Shaping a nanobody against the transcriptional regulator MraZ

We start with a nanobody that lays its three CDR loops, and part of its framework, across the helices, strands and loops of MraZ from unclassified Elusimicrobiota. Every structure here is a computed model, and every binding outcome is a prediction drawn from such models.

The target, possibly one domain of the protein: MAFTGHFKHVIDSKNRLFIPVKFREGIKVFYVTIGLDGCLYLYPEEAWNRLINKFESLSLKNKEHERAFKRAFFSVAVDLQADKMGRILIPQDLKKQAKILKQAIIVGVKDRIEIWPEEKWGKYYKKAKDIIKKVAPDLEI

The starting nanobody: QVQLQESGGGLVQAGGSLRLSCAASGSDDIGFLVTWYRQAPGKQREWVATMYGDLFTGYASSVEGRFTLSRDNAKNTVYLQMNSLKPEDTAVYYCNLYLFGLFYWGQGTQVTVSS

The predicted pose of the binder on its target:
């Protein structure tokens, strides 16, 4: 399954965020963590397990750096399920780290879903139009 | 255009301290993922420290306990405080940021630690 498109929803007073039906169809468990750009990454369980296997086979030249990255990425990850209304509970610490206040942009990025604060996504989108020719020097993206 | 400028390098005696700065221009955001590398003459670039927002900071074992990363979001700047410097810390120090899906590098700042 490939996730595509973007949607805007509000986080309610109990830190719940509606996930579009197309993004949760056939998916019982999600994993949420903080991403490289400081947004939230939301993975279906199958994609999460593939990511874990990828990291186990990954061989960075610097093992201390690899260990630090894995700690930063996995130590804050939590599993979660959408409720009957299609909402997921965003952990308060992750919401604060991603600086999501009320309005969130939910973005499909092929293998994962990303959750952004509205204003940060707007800035990102404007800058991305100017940088689309750039290649990430240190990572295969 | 996002540009990075490292500063704060120089010559210092062993046991001394320096504070390096990495400032971003062309963006009002220094980014969530910030990494410092260093490269001594004739050697490969090595990882020094990484900061993941306010969540986590990791250090290479060769500098842990002596170097401290911090950030000032209002100034759009990241700092590397380097204490108890040793001659083997002599290198060009580079700041690396992840912004807008891309990695940006500065030009580097020279740190020389004399015995």
């Amino acid at each position: 399954m490939a996730f595509t498109g973007h949607f805007k929803h509000v986080i309610d007073s109990k830190n719940r965020l509606f996930i579009p039906v197309k993004f949760r169809e056939g998916i019982k468990v999600f994993y949420v963590t903080i991403g490289l750009d400081g947004c939230l990454y939301l993975y279906p369980e199958e994609a999460w397990n593939r990511l874990i296997n990828k990291f186990e086979s990954l061989s960075l030249k610097n093992k201390e750096h690899e260990r630090a990255f894995k700690r930063a990425f996995f130590s804050v990850a939590v599993d979660l399920q959408a409720d009957k209304m299609g909402r997921i509970l965003i952990p308060q610490d992750l919401k604060k780290q991603a600086k999501i206040l009320k309005q969130a942009i939910i973005v499909g990025v092929k293998d994962r879903i990303e959750i952004w604060p509205e204003e940060k996504w707007g800035k990102y989108y404007k800058k991305a139009k100017d940088i689309i020719k750039k290649v990430a020097p240190d990572l295969e993206i | 255009q996002v540009q990075l400028q490292e500063s704060g390098g120089g010559l210092v005696q062993a046991g001394g301290s320096l504070r390096l700065s990495c400032a971003a221009s062309g963006s009002d955001d220094i980014g969530f993922l910030v990494t410092w590398y260093r490269q001594a003459p004739g050697k490969q670039r090595e990882w020094v420290a990484t900061m993941y927002g306010d969540l986590f900071t990791g250090y290479a074992s060769s500098v842990e306990g002596r170097f401290t990363l911090s950030r000032d979001n209002a100034k759009n700047t990241v700092y590397l405080q380097m204490n108890s410097l040793k001659p083997e810390d002599t290198a060009v120090y580079y700041c690396n940021l992840y912004l807008f899906g891309l990695f940006y590098w500065g030009q580097g700042t020279q740190v020389t630690v004399s015995s």

Numbering is sequential along each chain, with no antibody scheme. In CDR1, the binder's F32 rests on target I34, D37 and G38, while D28 forms a salt bridge to K123. Framework W47 and S61 and CDR2's T50, Y52 and F56 follow the target helix from E64 to A72, and L55 reaches V76 and Q97. In CDR3, Y98 covers target L36 and D37, F100 meets Y124 and K127, and L102 touches I131. Each mutant is built on, and compared with, the best design so far, the incumbent.

With L55G+Y98W, predicted affinity is far lower. The mutant has no reliable pose, so its contacts are unknown. Glycine removes the CDR2 side chain that lay on target V76 and Q97, and tryptophan adds bulk near L36 and D37. Either could be responsible.

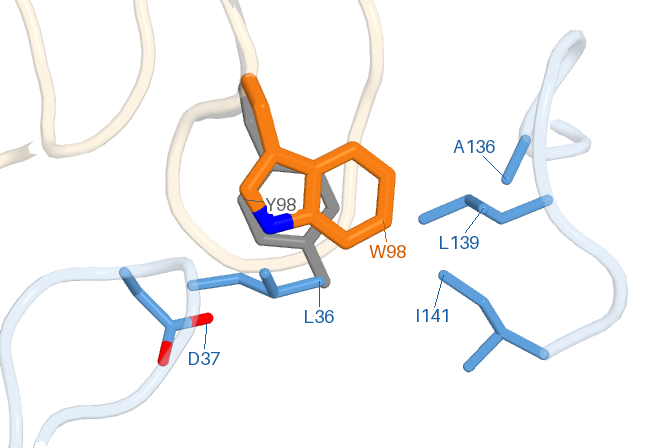
Y98W, laid onto the earlier design's pose near target L36 and D37, with the old side chain gray, the new one orange and target residues blue. Here and below, any dashes link polar atoms that lie close in one sampled model; the discussion ignores those that don't recur across predictions.

L55I leaves computed binding about level. Isoleucine keeps target V76 and Q97 and adds I34, so this spot seems to accept either hydrophobic shape. The starting design stays.

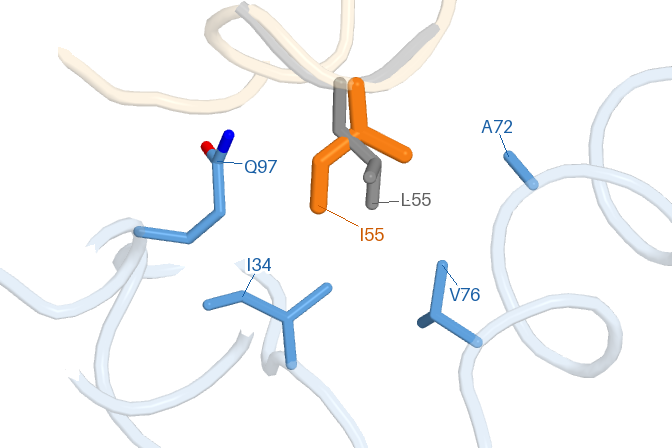
L55I among target I34, A72, V76 and Q97.

For L102I+F103L in CDR3, predicted affinity is essentially unchanged. Isoleucine sits on target I131 as leucine did, and position 103 makes no lasting contact either way. A salt bridge appears between binder D29 and target K120, without evident benefit. Neither substitution is kept.

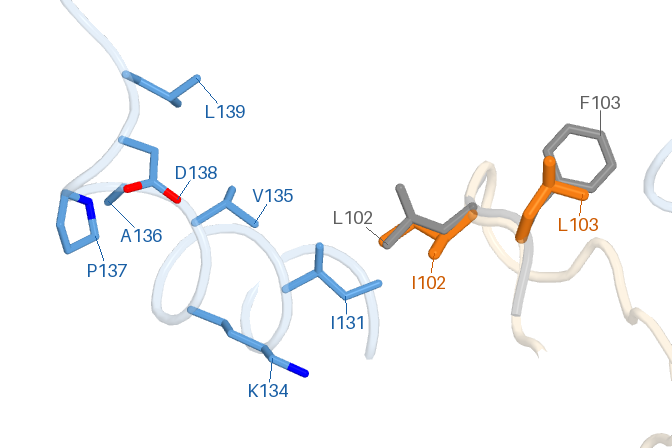
L102I+F103L with target I131 and K134 through L139.

F56V+Y98R is predicted to bind about as tightly as the incumbent. Arginine still lies on target L36 and D37 and adds a salt bridge to D37, but valine gives up the ring's hold on A68, R71 and A72. Binder L55 also loses its contacts, while D29, F32 and Y52 gain some. Gains and losses may cancel, and the incumbent stands.

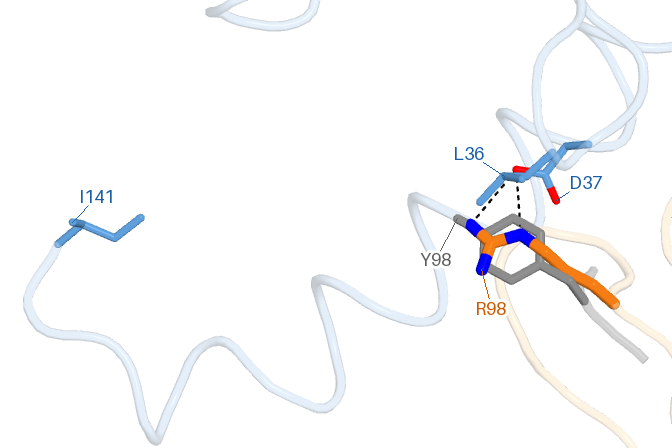
Y98R beside target L36 and D37.

With F32K+D54G, the modelled interaction gets much weaker, and no trustworthy pose emerges. Lysine puts a charge where a ring covered target I34, D37 and G38. Glycine may loosen CDR2, where D54 only grazed Q97. We cannot divide the blame.

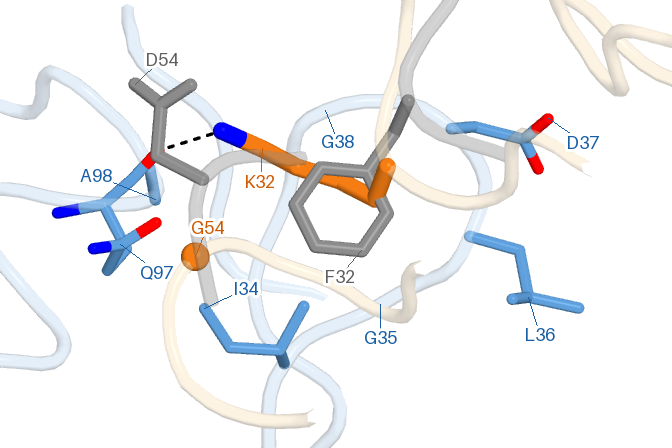
F32K+D54G with target I34 through G38 and Q97.

L33M is expected to enhance affinity. This CDR1 residue only brushes target L36, before and after, so the contacts do not explain the gain. Perhaps the flexible methionine settles the loop better. This mutant becomes the incumbent.

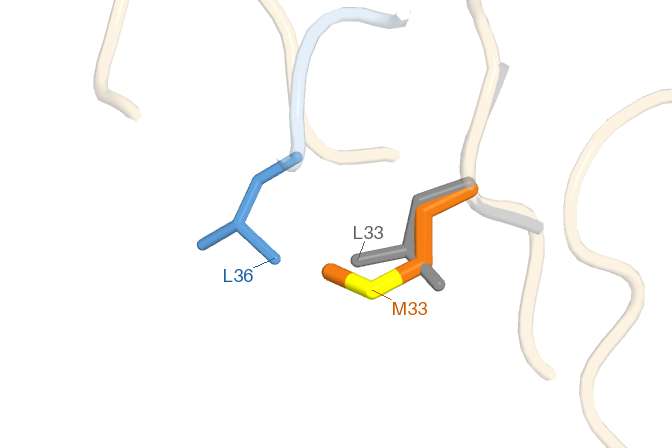
L33M next to target L36.

Y104F makes little difference to computed binding. The CDR3 tyrosine scarcely reached target I131, and phenylalanine holds no contact, suggesting that the hydroxyl matters little. We keep Y104.

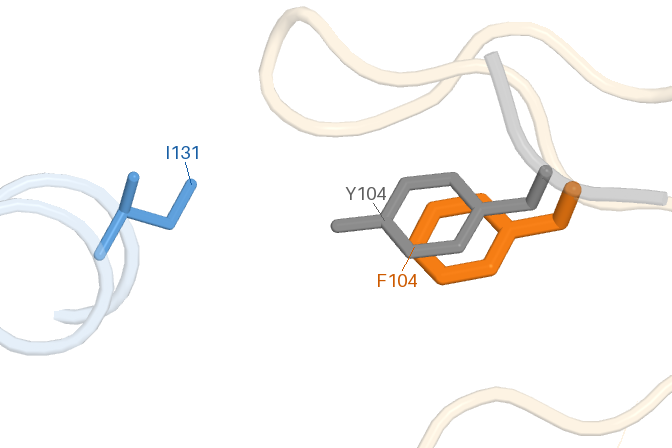
Y104F near target I131.

F56L+G101W is predicted to bind more tightly. In CDR3, glycine hardly met target D37. Tryptophan hydrogen-bonds to it and nestles against D37, W116, W121, Y124 and A128, a largely aromatic pocket that suits a broad ring with a hydrogen-bond donor. Neighbouring binder F100 gains contact with target K123 and a backbone hydrogen bond to Y124. Meanwhile, leucine at 56 keeps R71 and A72 but loses A68. Tryptophan is the likelier source of the gain, although it is not tested alone. Both substitutions carry forward.

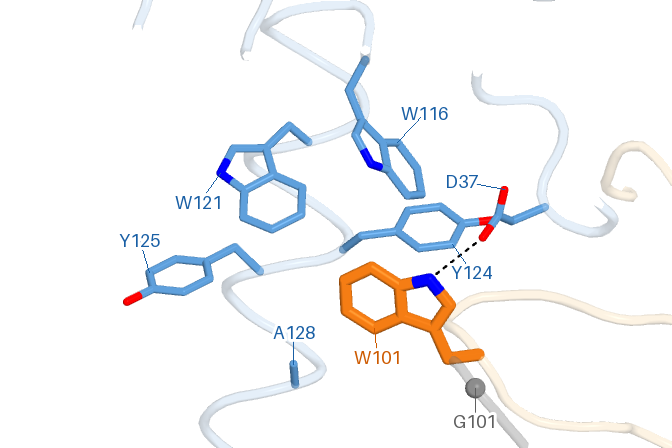
G101W with target D37, W116, W121, Y124, Y125 and A128.

L56D is expected to reduce affinity. Leucine leaned on target R71 and A72, whereas aspartate hardly reaches them and forms no salt bridge with the arginine. Binder M33 loses the contact it now had with L36, and L55 trades A72 for I34. The helix face apparently prefers nonpolar cover to a short, charged group, and L56 stays.

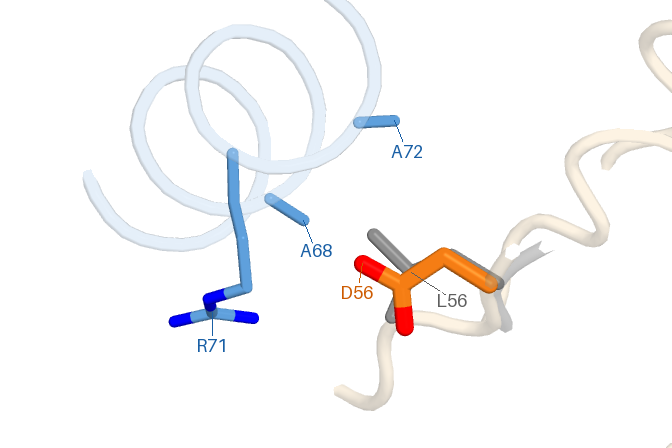
L56D facing target A68, R71 and A72.

With D54N, computed binding goes down sharply. In the incumbent, D54 makes a backbone hydrogen bond with target Q97. Asparagine only skims that residue, and binder L55 slips off A72. That is a large effect for so similar a side chain, so aspartate may help shape the CDR2 turn. It stays.

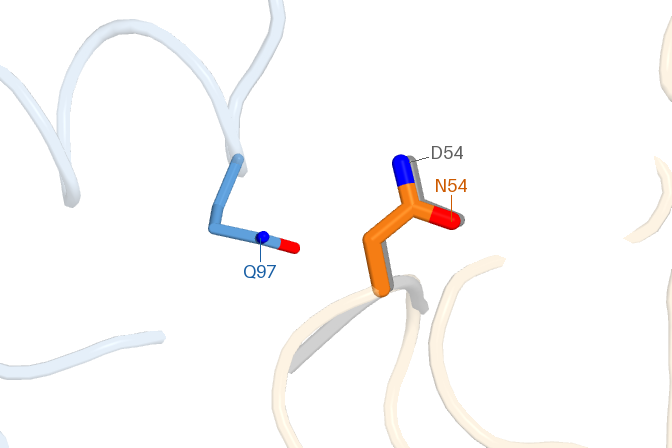
D54N beside target Q97.

For F32Y+L56F, predicted affinity is higher. Tyrosine keeps the phenylalanine's current contacts with target I34, L36 and G38 and adds G35, a glycine-rich stretch where a flat ring can come close to the backbone. Restoring phenylalanine at 56 recovers A68 alongside R71 and A72. Either may contribute, and the pair enters the incumbent.

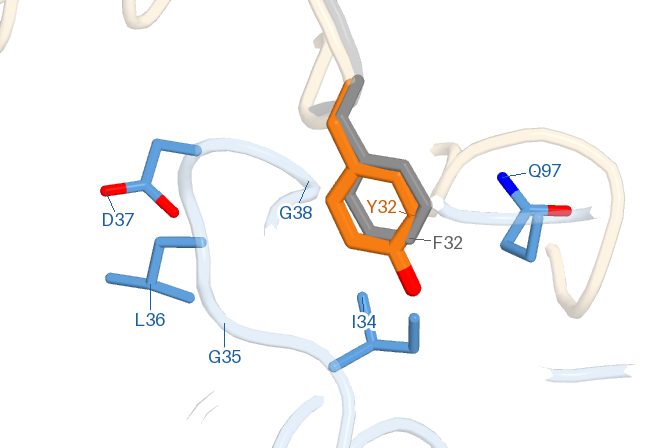
F32Y with target I34 through G38 and Q97.

D29A+G53Q is predicted to bind far more weakly, and the model cannot place it with confidence. Binder D29 had only a marginal contact with target K120, as did G53 with Q97. Glutamine might crowd or strain the CDR2 turn, but the lost CDR1 charge could also matter. Both are dropped.

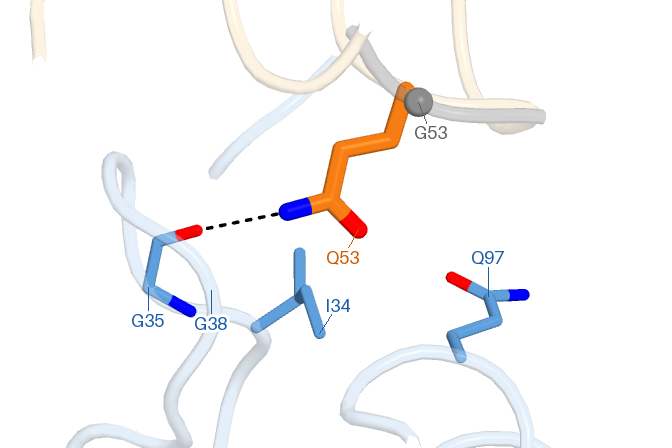
G53Q near target I34, G35, G38 and Q97.

The modelled interaction gets much weaker with F56Q+L102S. Glutamine keeps target R71 and A72 and hydrogen-bonds to S75, but loses A68. Serine lets go of I131, and binder W47 and T50 both lose hydrogen bonds to H65. One new polar bond seems poor compensation for these losses, and the incumbent holds.

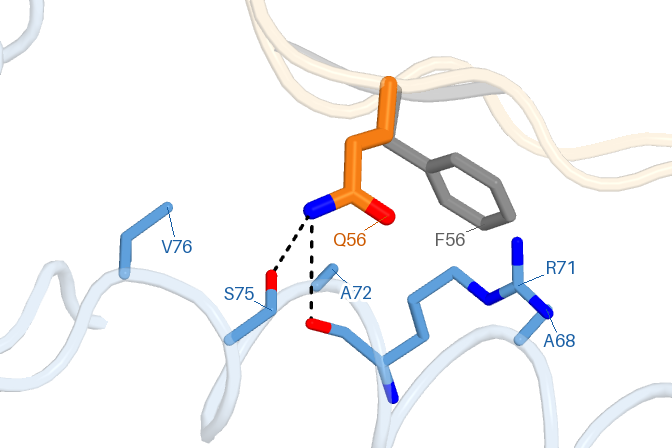
F56Q with target A68, R71, A72, S75 and V76.

T50N+L102F is expected to reduce affinity greatly. Asparagine still hydrogen-bonds to target H65, and phenylalanine still lies on I131. However, binder W47 loses its bond to H65, and Y52 and F56 both leave A68. New contacts form from binder D29 to target K120, Q44 to K61 and F56 to V76. The fit along the helix seems to shift unfavorably, through either substitution, and neither is kept.

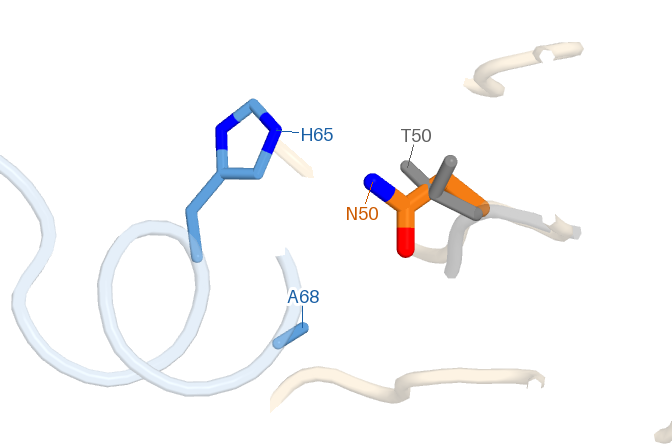
T50N beside target H65 and A68.

With G53H+Y98F, computed binding falls steeply, and the pose is too uncertain to read. Histidine adds bulk near target Q97, while phenylalanine removes the hydroxyl from the ring over L36 and D37. Both replacements of G53 accompany large predicted losses, which hints that glycine is needed, though neither comes alone. The incumbent remains.

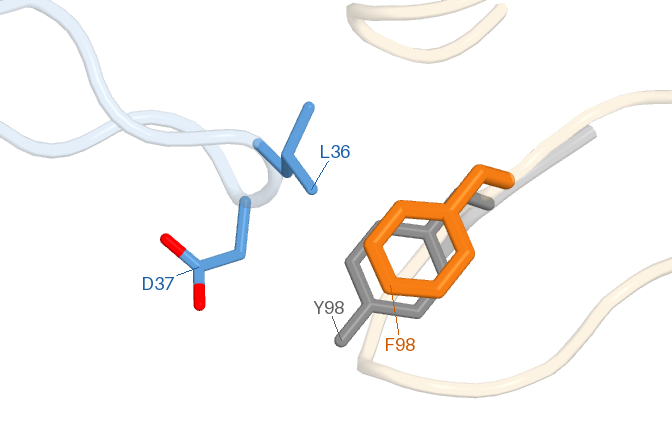
Y98F against target L36 and D37.

The best design overall carries F32Y+L33M+G101W, with position 56 back at phenylalanine. Its modelled interface is confident, and its predicted affinity is far higher than at the start.

Its sequence: QVQLQESGGGLVQAGGSLRLSCAASGSDDIGYMVTWYRQAPGKQREWVATMYGDLFTGYASSVEGRFTLSRDNAKNTVYLQMNSLKPEDTAVYYCNLYLFWLFYWGQGTQVTVSS

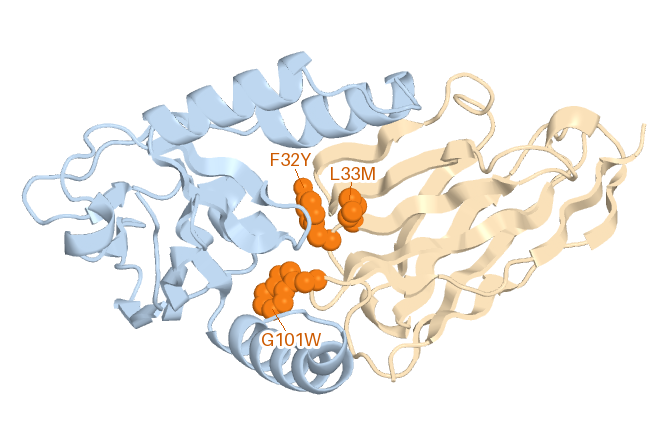
The whole final complex, with the target pale blue, the binder pale orange and the side chains that differ from the start as orange spheres.

So what does this target want? The predictions favor broad aromatic and hydrophobic cover, edged with hydrogen bonds. They favor tryptophan at binder 101, in the pocket by target D37, W116, W121 and Y124, with F100 beside it and leucine or isoleucine at 102 on I131. Over target I34 through G38, they favor a ring at binder 32, methionine at 33 and tyrosine at 98, although arginine there is tolerated in one pairing.

Along the target helix from E64 to A72, the favored design uses W47 and Y52 for packing, T50 and S61 for hydrogen bonds, and a sizeable nonpolar residue at 56. Binder 55 takes leucine or isoleucine against target V76 and Q97, and D28 pairs with target K123.

The predictions argue against aspartate at binder 56 and asparagine at 54. Less certainly, since these substitutions come in pairs, they discourage bulk at 53, lysine at 32, glycine at 55, serine at 102 and changes that disturb the contacts with target H65 and A68.